The target is a cupin domain-containing protein from Actinomycetota, possibly a single domain of it. The site consists mostly of loops, including a long stretch near the end of the chain.

Target sequence: MGPYTIFHAHELDWQPRREGDPRLAAGLADGLTQSRANLFRYPPGAVGRRHVDPIQEEVFVVLAGTLTVHLGEGDAPERHELAAGSVLAVRPGTALQLSNRGEEELRLFIYGAPPERGETTFLPPIG

Starting antibody Fv: VH: QVQLVQSGAEVKKPGASVKVSCKAFGYNFIRHSLHWVRQAPGQGLEWVGWISGSKGVSNYAQKFQGRVTMTRDTSISTAYMELSRLRSDDTAVYYCARWPNDNYAFDIWGQGTMVTVSS VL: DIQMTQSPSSVSASVGDRVTIACRASESIYDDVNWYQQRPGKAPQLLIYAASNLQSGVPSRFSGSGSGTDFTLTINSLQPEDFATYYCQQSRKSPRTFGGGTKLEIK

Numbering runs sequentially along each chain. All structures and outcomes here are computed from models of the interface, not measured. Each mutant is compared with the parent sequence, the best design up to that point.

Heavy-chain Y104H replaces a tyrosine that hydrogen-bonds to target R117 and touches T120 and F122; light-chain Y49F alters a residue with no stable contact. True or false: this mutant binds less tightly than the parent sequence.

Prediction: False; modelled binding is roughly equal, and neither substitution is kept. Histidine loses target R117 but still meets T120 and F122, suggesting that the hydrogen bond is dispensable.

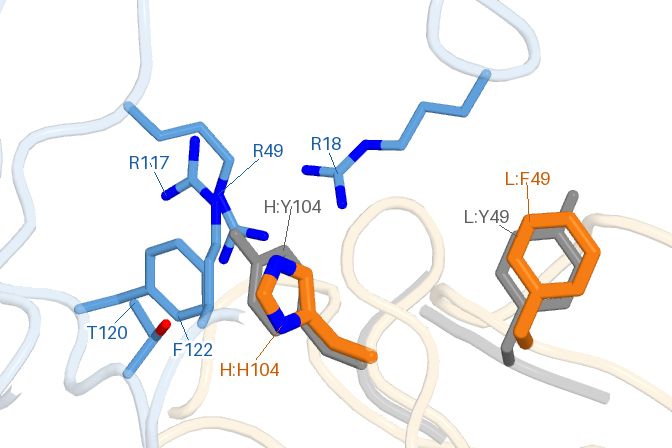
Heavy-chain Y104H and light-chain Y49F, old side chains gray and new ones orange, with target R18, R117, T120 and F122 in blue. Throughout, dashed lines are the polar contacts of just the one model drawn; only those that persist from model to model count as bonds in the text.

Heavy-chain W50 lies against target P54, I55, G118 and E119, while light-chain D32 forms a salt bridge with target R49. Would W50N with D32E be a step backward?

Prediction: Yes, computed binding worsens sharply, and both are dropped. No reliable pose emerges. Losing the broad tryptophan ring is a plausible cause, though the longer glutamate could contribute.

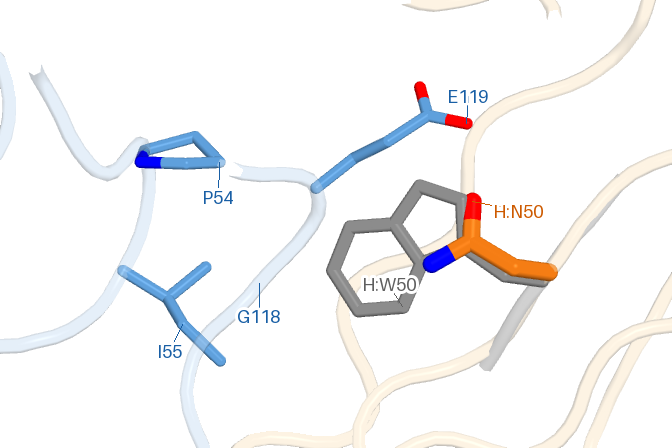
Heavy-chain W50N, overlaid on the parent's pose, with target P54, I55, G118 and E119.

Heavy-chain S52 rests against target E116. Is S52F worth synthesizing for tighter binding?

Prediction: No, it is expected to bind far worse, so serine stays. The antibody cannot be placed with confidence. Perhaps a wholly nonpolar ring suits the neighboring glutamate poorly.

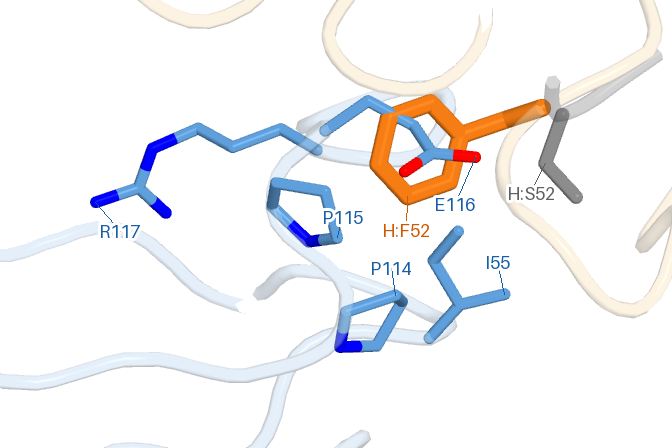
Heavy-chain S52F, overlaid on the parent's pose, with target I55, P114 and E116.

The backbone of heavy-chain G53 hydrogen-bonds to target E116, and heavy-chain K55 touches target P114. True or false: G53R with K55D weakens binding.

Prediction: True, predicted binding is weaker, and the pair is discarded. The antibody adopts a different pose, where arginine grazes target E104 and aspartate has no lasting partner. The new charges or added bulk may disturb this loop's fit.

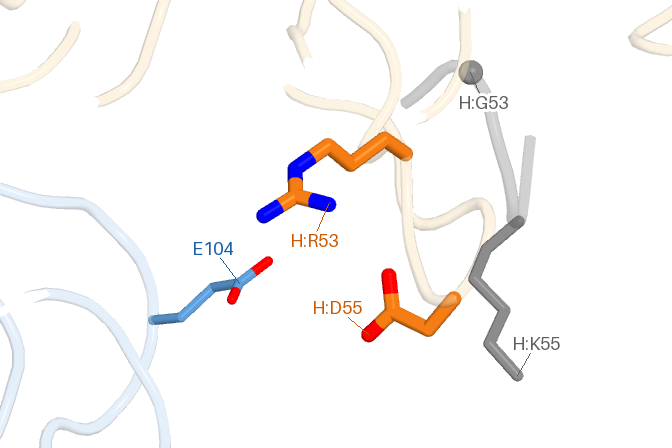
Heavy-chain G53R and K55D, with the parent overlaid on the mutant's pose and target E104 drawn.

Would heavy-chain S52H, again replacing the serine beside target E116, be a step backward?

Prediction: No, in the model it is more like standing still, and serine remains. Histidine touches target I55, P114 and E116 and hydrogen-bonds to the E116 backbone, while heavy-chain S54 loses a bond to that glutamate. Since this ring fits, phenylalanine's trouble was probably more than size.

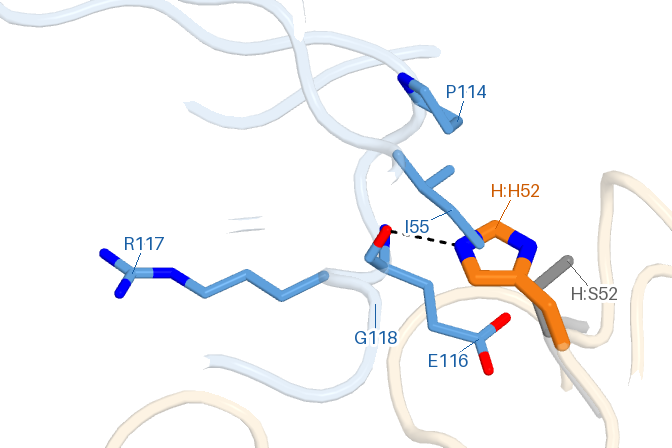
Heavy-chain S52H with target I55, P114 and E116.

Light-chain Y49, in the framework, has no consistent contact with the target. Is Y49R worth making for tighter binding?

Prediction: Probably not; computed binding looks unchanged, so it is left out. Arginine finds no steady partner either. Elsewhere, heavy-chain N59 gains a hydrogen bond to target E119 as light-chain R96 loses its salt bridge there, shifts that may cancel.

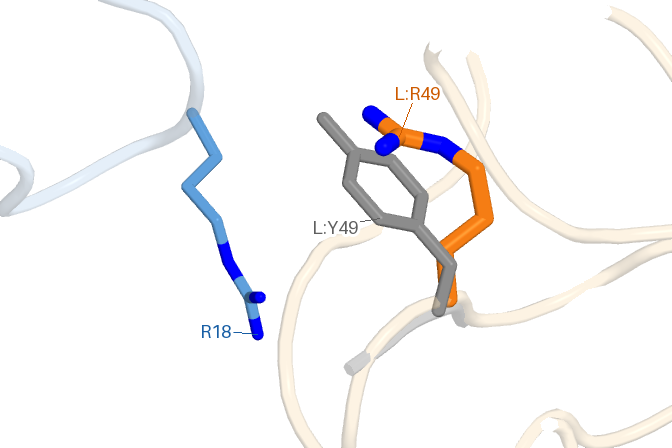
Light-chain Y49R with target R18.

Heavy-chain N28, in CDR-H1, only brushes target T33. True or false: the N28I mutant binds less tightly than the parent sequence.

Prediction: False; it is predicted to bind more tightly and becomes the parent sequence. Isoleucine also just brushes target T33, so its own contacts do not explain the gain. Heavy-chain R31 shifts its hydrogen bonding from the backbone of target S35 to that of A29 and L32, possibly reflecting a better-seated loop.

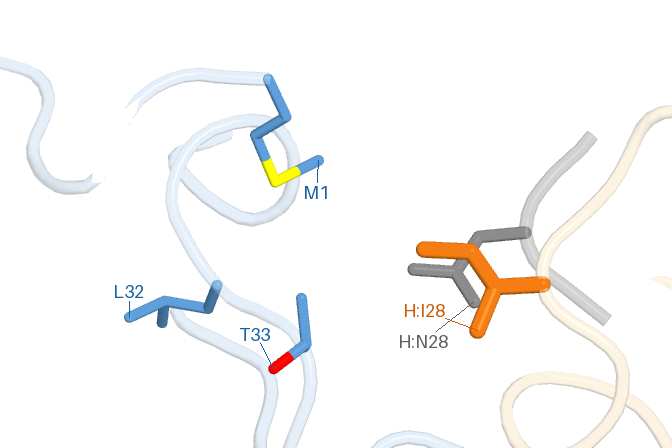
Heavy-chain N28I with target M1, L32 and T33.

Heavy-chain W50 now touches target P54 and G118 and hydrogen-bonds to E119. Light-chain R92 bonds to the backbone of target F122 and L123, but sits near the like-charged target R49. Would W50K with R92L set the binder back?

Prediction: Yes, modelled binding is much worse, and neither is kept. No trustworthy pose is found. Both mutants lacking the tryptophan fare badly, which points to its ring, although neither changes it alone.

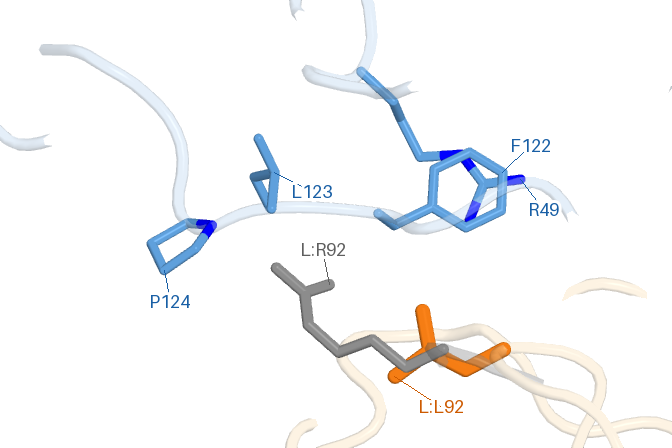
Light-chain R92L with target R49, F122 and L123.

Heavy-chain R31 bonds to the backbone of target A29 and L32 and touches P115; heavy-chain G53 bonds to target E116. Is R31K with G53P worth synthesizing for tighter binding?

Prediction: Yes, likely so; predicted binding improves, and both join the parent sequence. Lysine preserves arginine's contacts, while proline trades the backbone hydrogen bond for packing against target E116. Proline may stiffen CDR-H2 in a useful shape, but the credit cannot be divided.

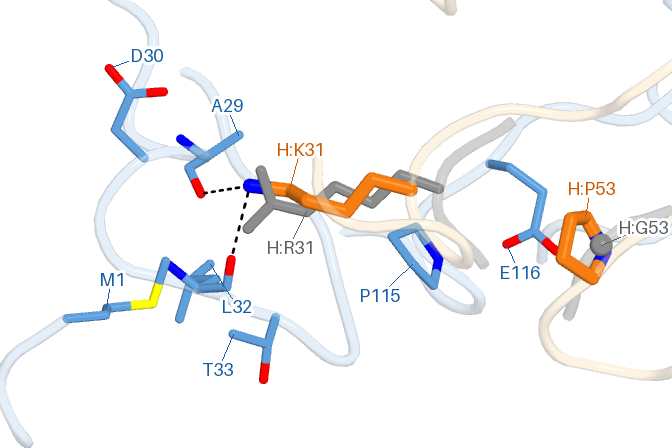
Heavy-chain R31K and G53P with target A29, L32, P115 and E116.

Heavy-chain K55 leans on target P114, and heavy-chain V57 on target I55. True or false: K55V with V57Y loosens binding.

Prediction: False; computed binding is far tighter, and both are carried forward. Valine keeps the contact with target P114, and tyrosine spans target P54 and I55. A compact nonpolar side chain and a broad ring plausibly suit this hydrophobic patch together.

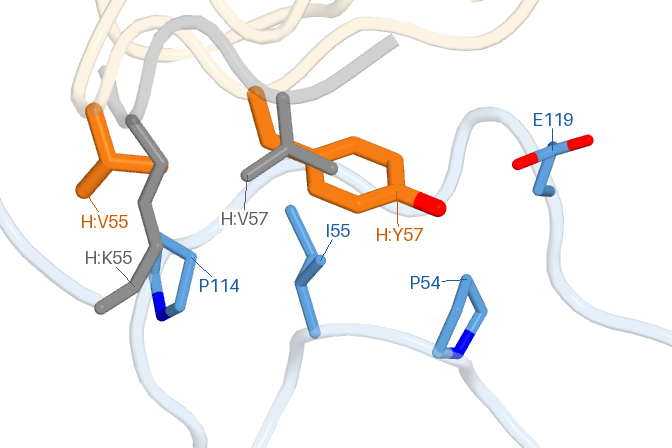
Heavy-chain K55V and V57Y with target P54, I55 and P114.

Heavy-chain V55 touches target P114, and light-chain D31 forms a salt bridge with target R18. Would V55W with D31S be a step backward?

Prediction: Yes, predicted binding worsens, so the parent sequence stands. Tryptophan meets target A113 and P114 and bonds to the Q34 backbone, but serine loses hold of target R18. The lost salt bridge may outweigh the additions, or the large ring may fit awkwardly.

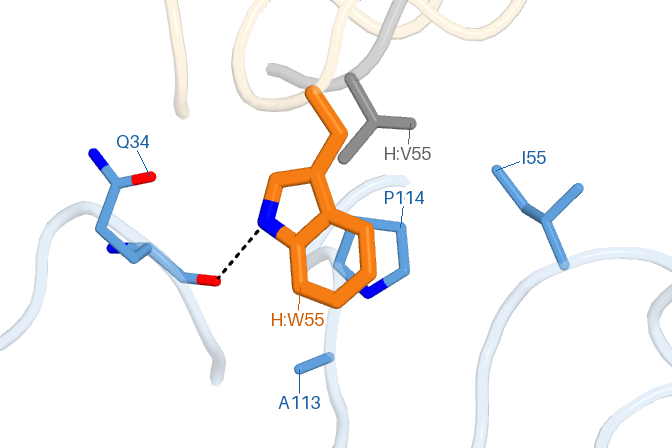
Heavy-chain V55W with target Q34, A113 and P114.

Light-chain A50, in CDR-L2, scarcely reaches target R18. Is A50D worth making for tighter binding?

Prediction: Probably not; modelled binding is about the same, and alanine stays. Aspartate does form a salt bridge with target R18. That arginine already pairs with light-chain D31, so a second acid may add little.

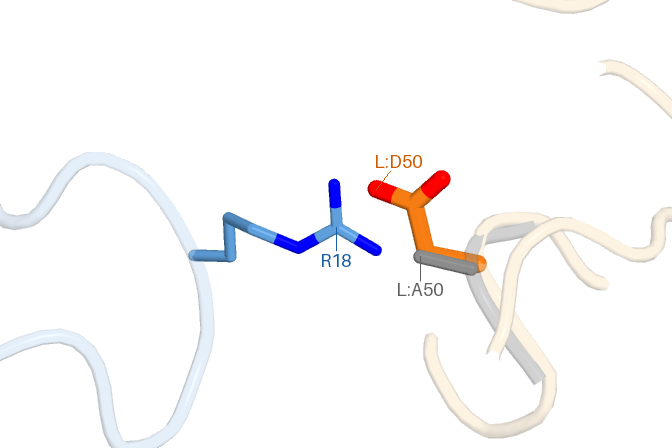
Light-chain A50D with target R18.

Heavy-chain P53 sits against target E116, while heavy-chain Y104 bonds to target R117 and touches F122. True or false: P53G with Y104D binds less tightly than the parent sequence.

Prediction: True, it is expected to bind less tightly and is set aside. Glycine regains its backbone bond to target E116, and aspartate forms salt bridges with target R49 and R117 while still touching F122. These contacts do not explain the decline; lost loop rigidity or the missing ring might.

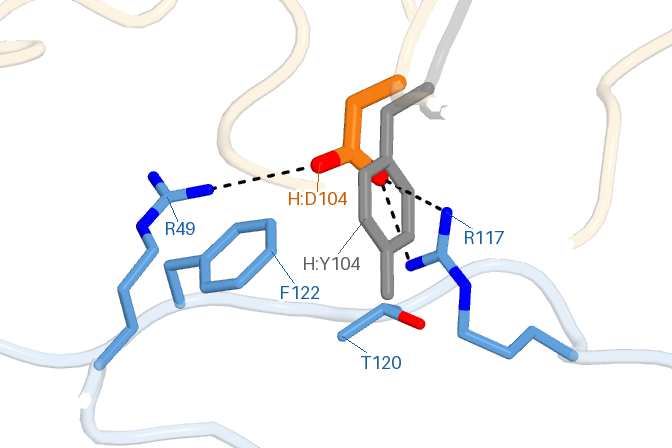
Heavy-chain Y104D with target R49, R117 and F122.

Heavy-chain N59 touches and hydrogen-bonds to target E119. Would N59I set the binder back?

Prediction: Yes, computed binding falls steeply, and asparagine is retained. Isoleucine still touches target E119 but cannot supply the hydrogen bond, probably leaving that charge poorly satisfied. Heavy-chain I28 and K31 also lose their packing against target T33.

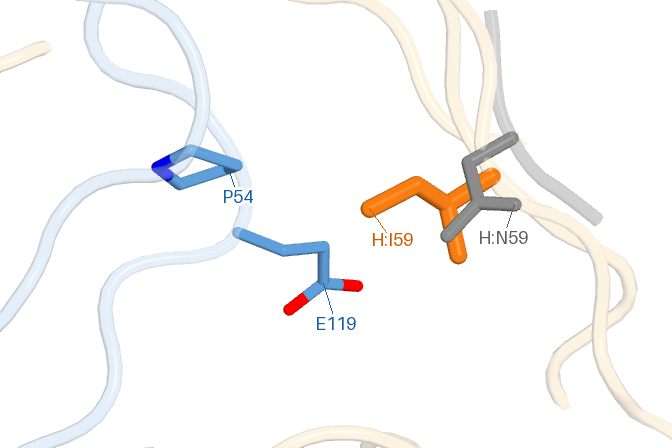
Heavy-chain N59I with target P54 and E119.

The best design overall carries heavy-chain N28I, R31K, G53P, K55V and V57Y, and is predicted to bind far better than the starting antibody.

Its sequence: VH: QVQLVQSGAEVKKPGASVKVSCKAFGYIFIKHSLHWVRQAPGQGLEWVGWISPSVGYSNYAQKFQGRVTMTRDTSISTAYMELSRLRSDDTAVYYCARWPNDNYAFDIWGQGTMVTVSS VL: DIQMTQSPSSVSASVGDRVTIACRASESIYDDVNWYQQRPGKAPQLLIYAASNLQSGVPSRFSGSGSGTDFTLTINSLQPEDFATYYCQQSRKSPRTFGGGTKLEIK

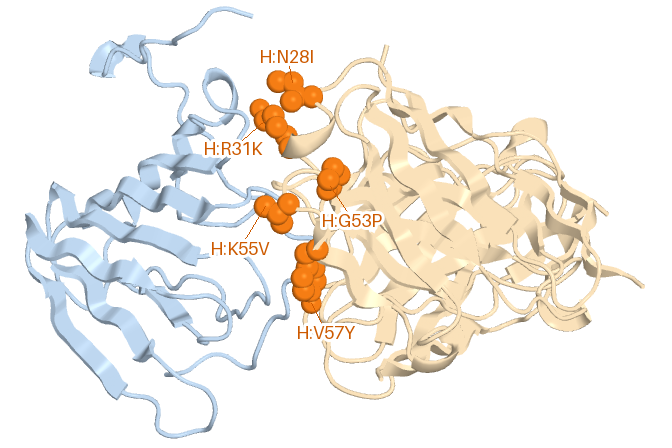
The whole final complex, target pale blue and antibody pale orange, with side chains that differ from the start as orange spheres.

The predictions favor a CDR-H2 that combines nonpolar packing with polar partners for the target's glutamates. Heavy-chain V55 and Y57 cover target P114, P54 and I55, and heavy-chain P53 rests on target E116. Heavy-chain S52 and S54 hydrogen-bond to target E116, while heavy-chain W50 and N59 do the same for target E119.

Around this core, the models favor isoleucine at heavy-chain 28, a long hydrogen-bond donor at heavy-chain 31 and possibly a ring at heavy-chain 104. Light-chain D31 and D32 pair with target R18 and R49, and light-chain R92 holds the backbone of target F122 and L123, though none of these three is tested alone.

The predictions argue against phenylalanine at heavy-chain 52 and isoleucine at heavy-chain 59 and, less directly, against replacing heavy-chain W50 or combining heavy-chain G53R with K55D. An added salt bridge does not by itself ensure tighter predicted binding.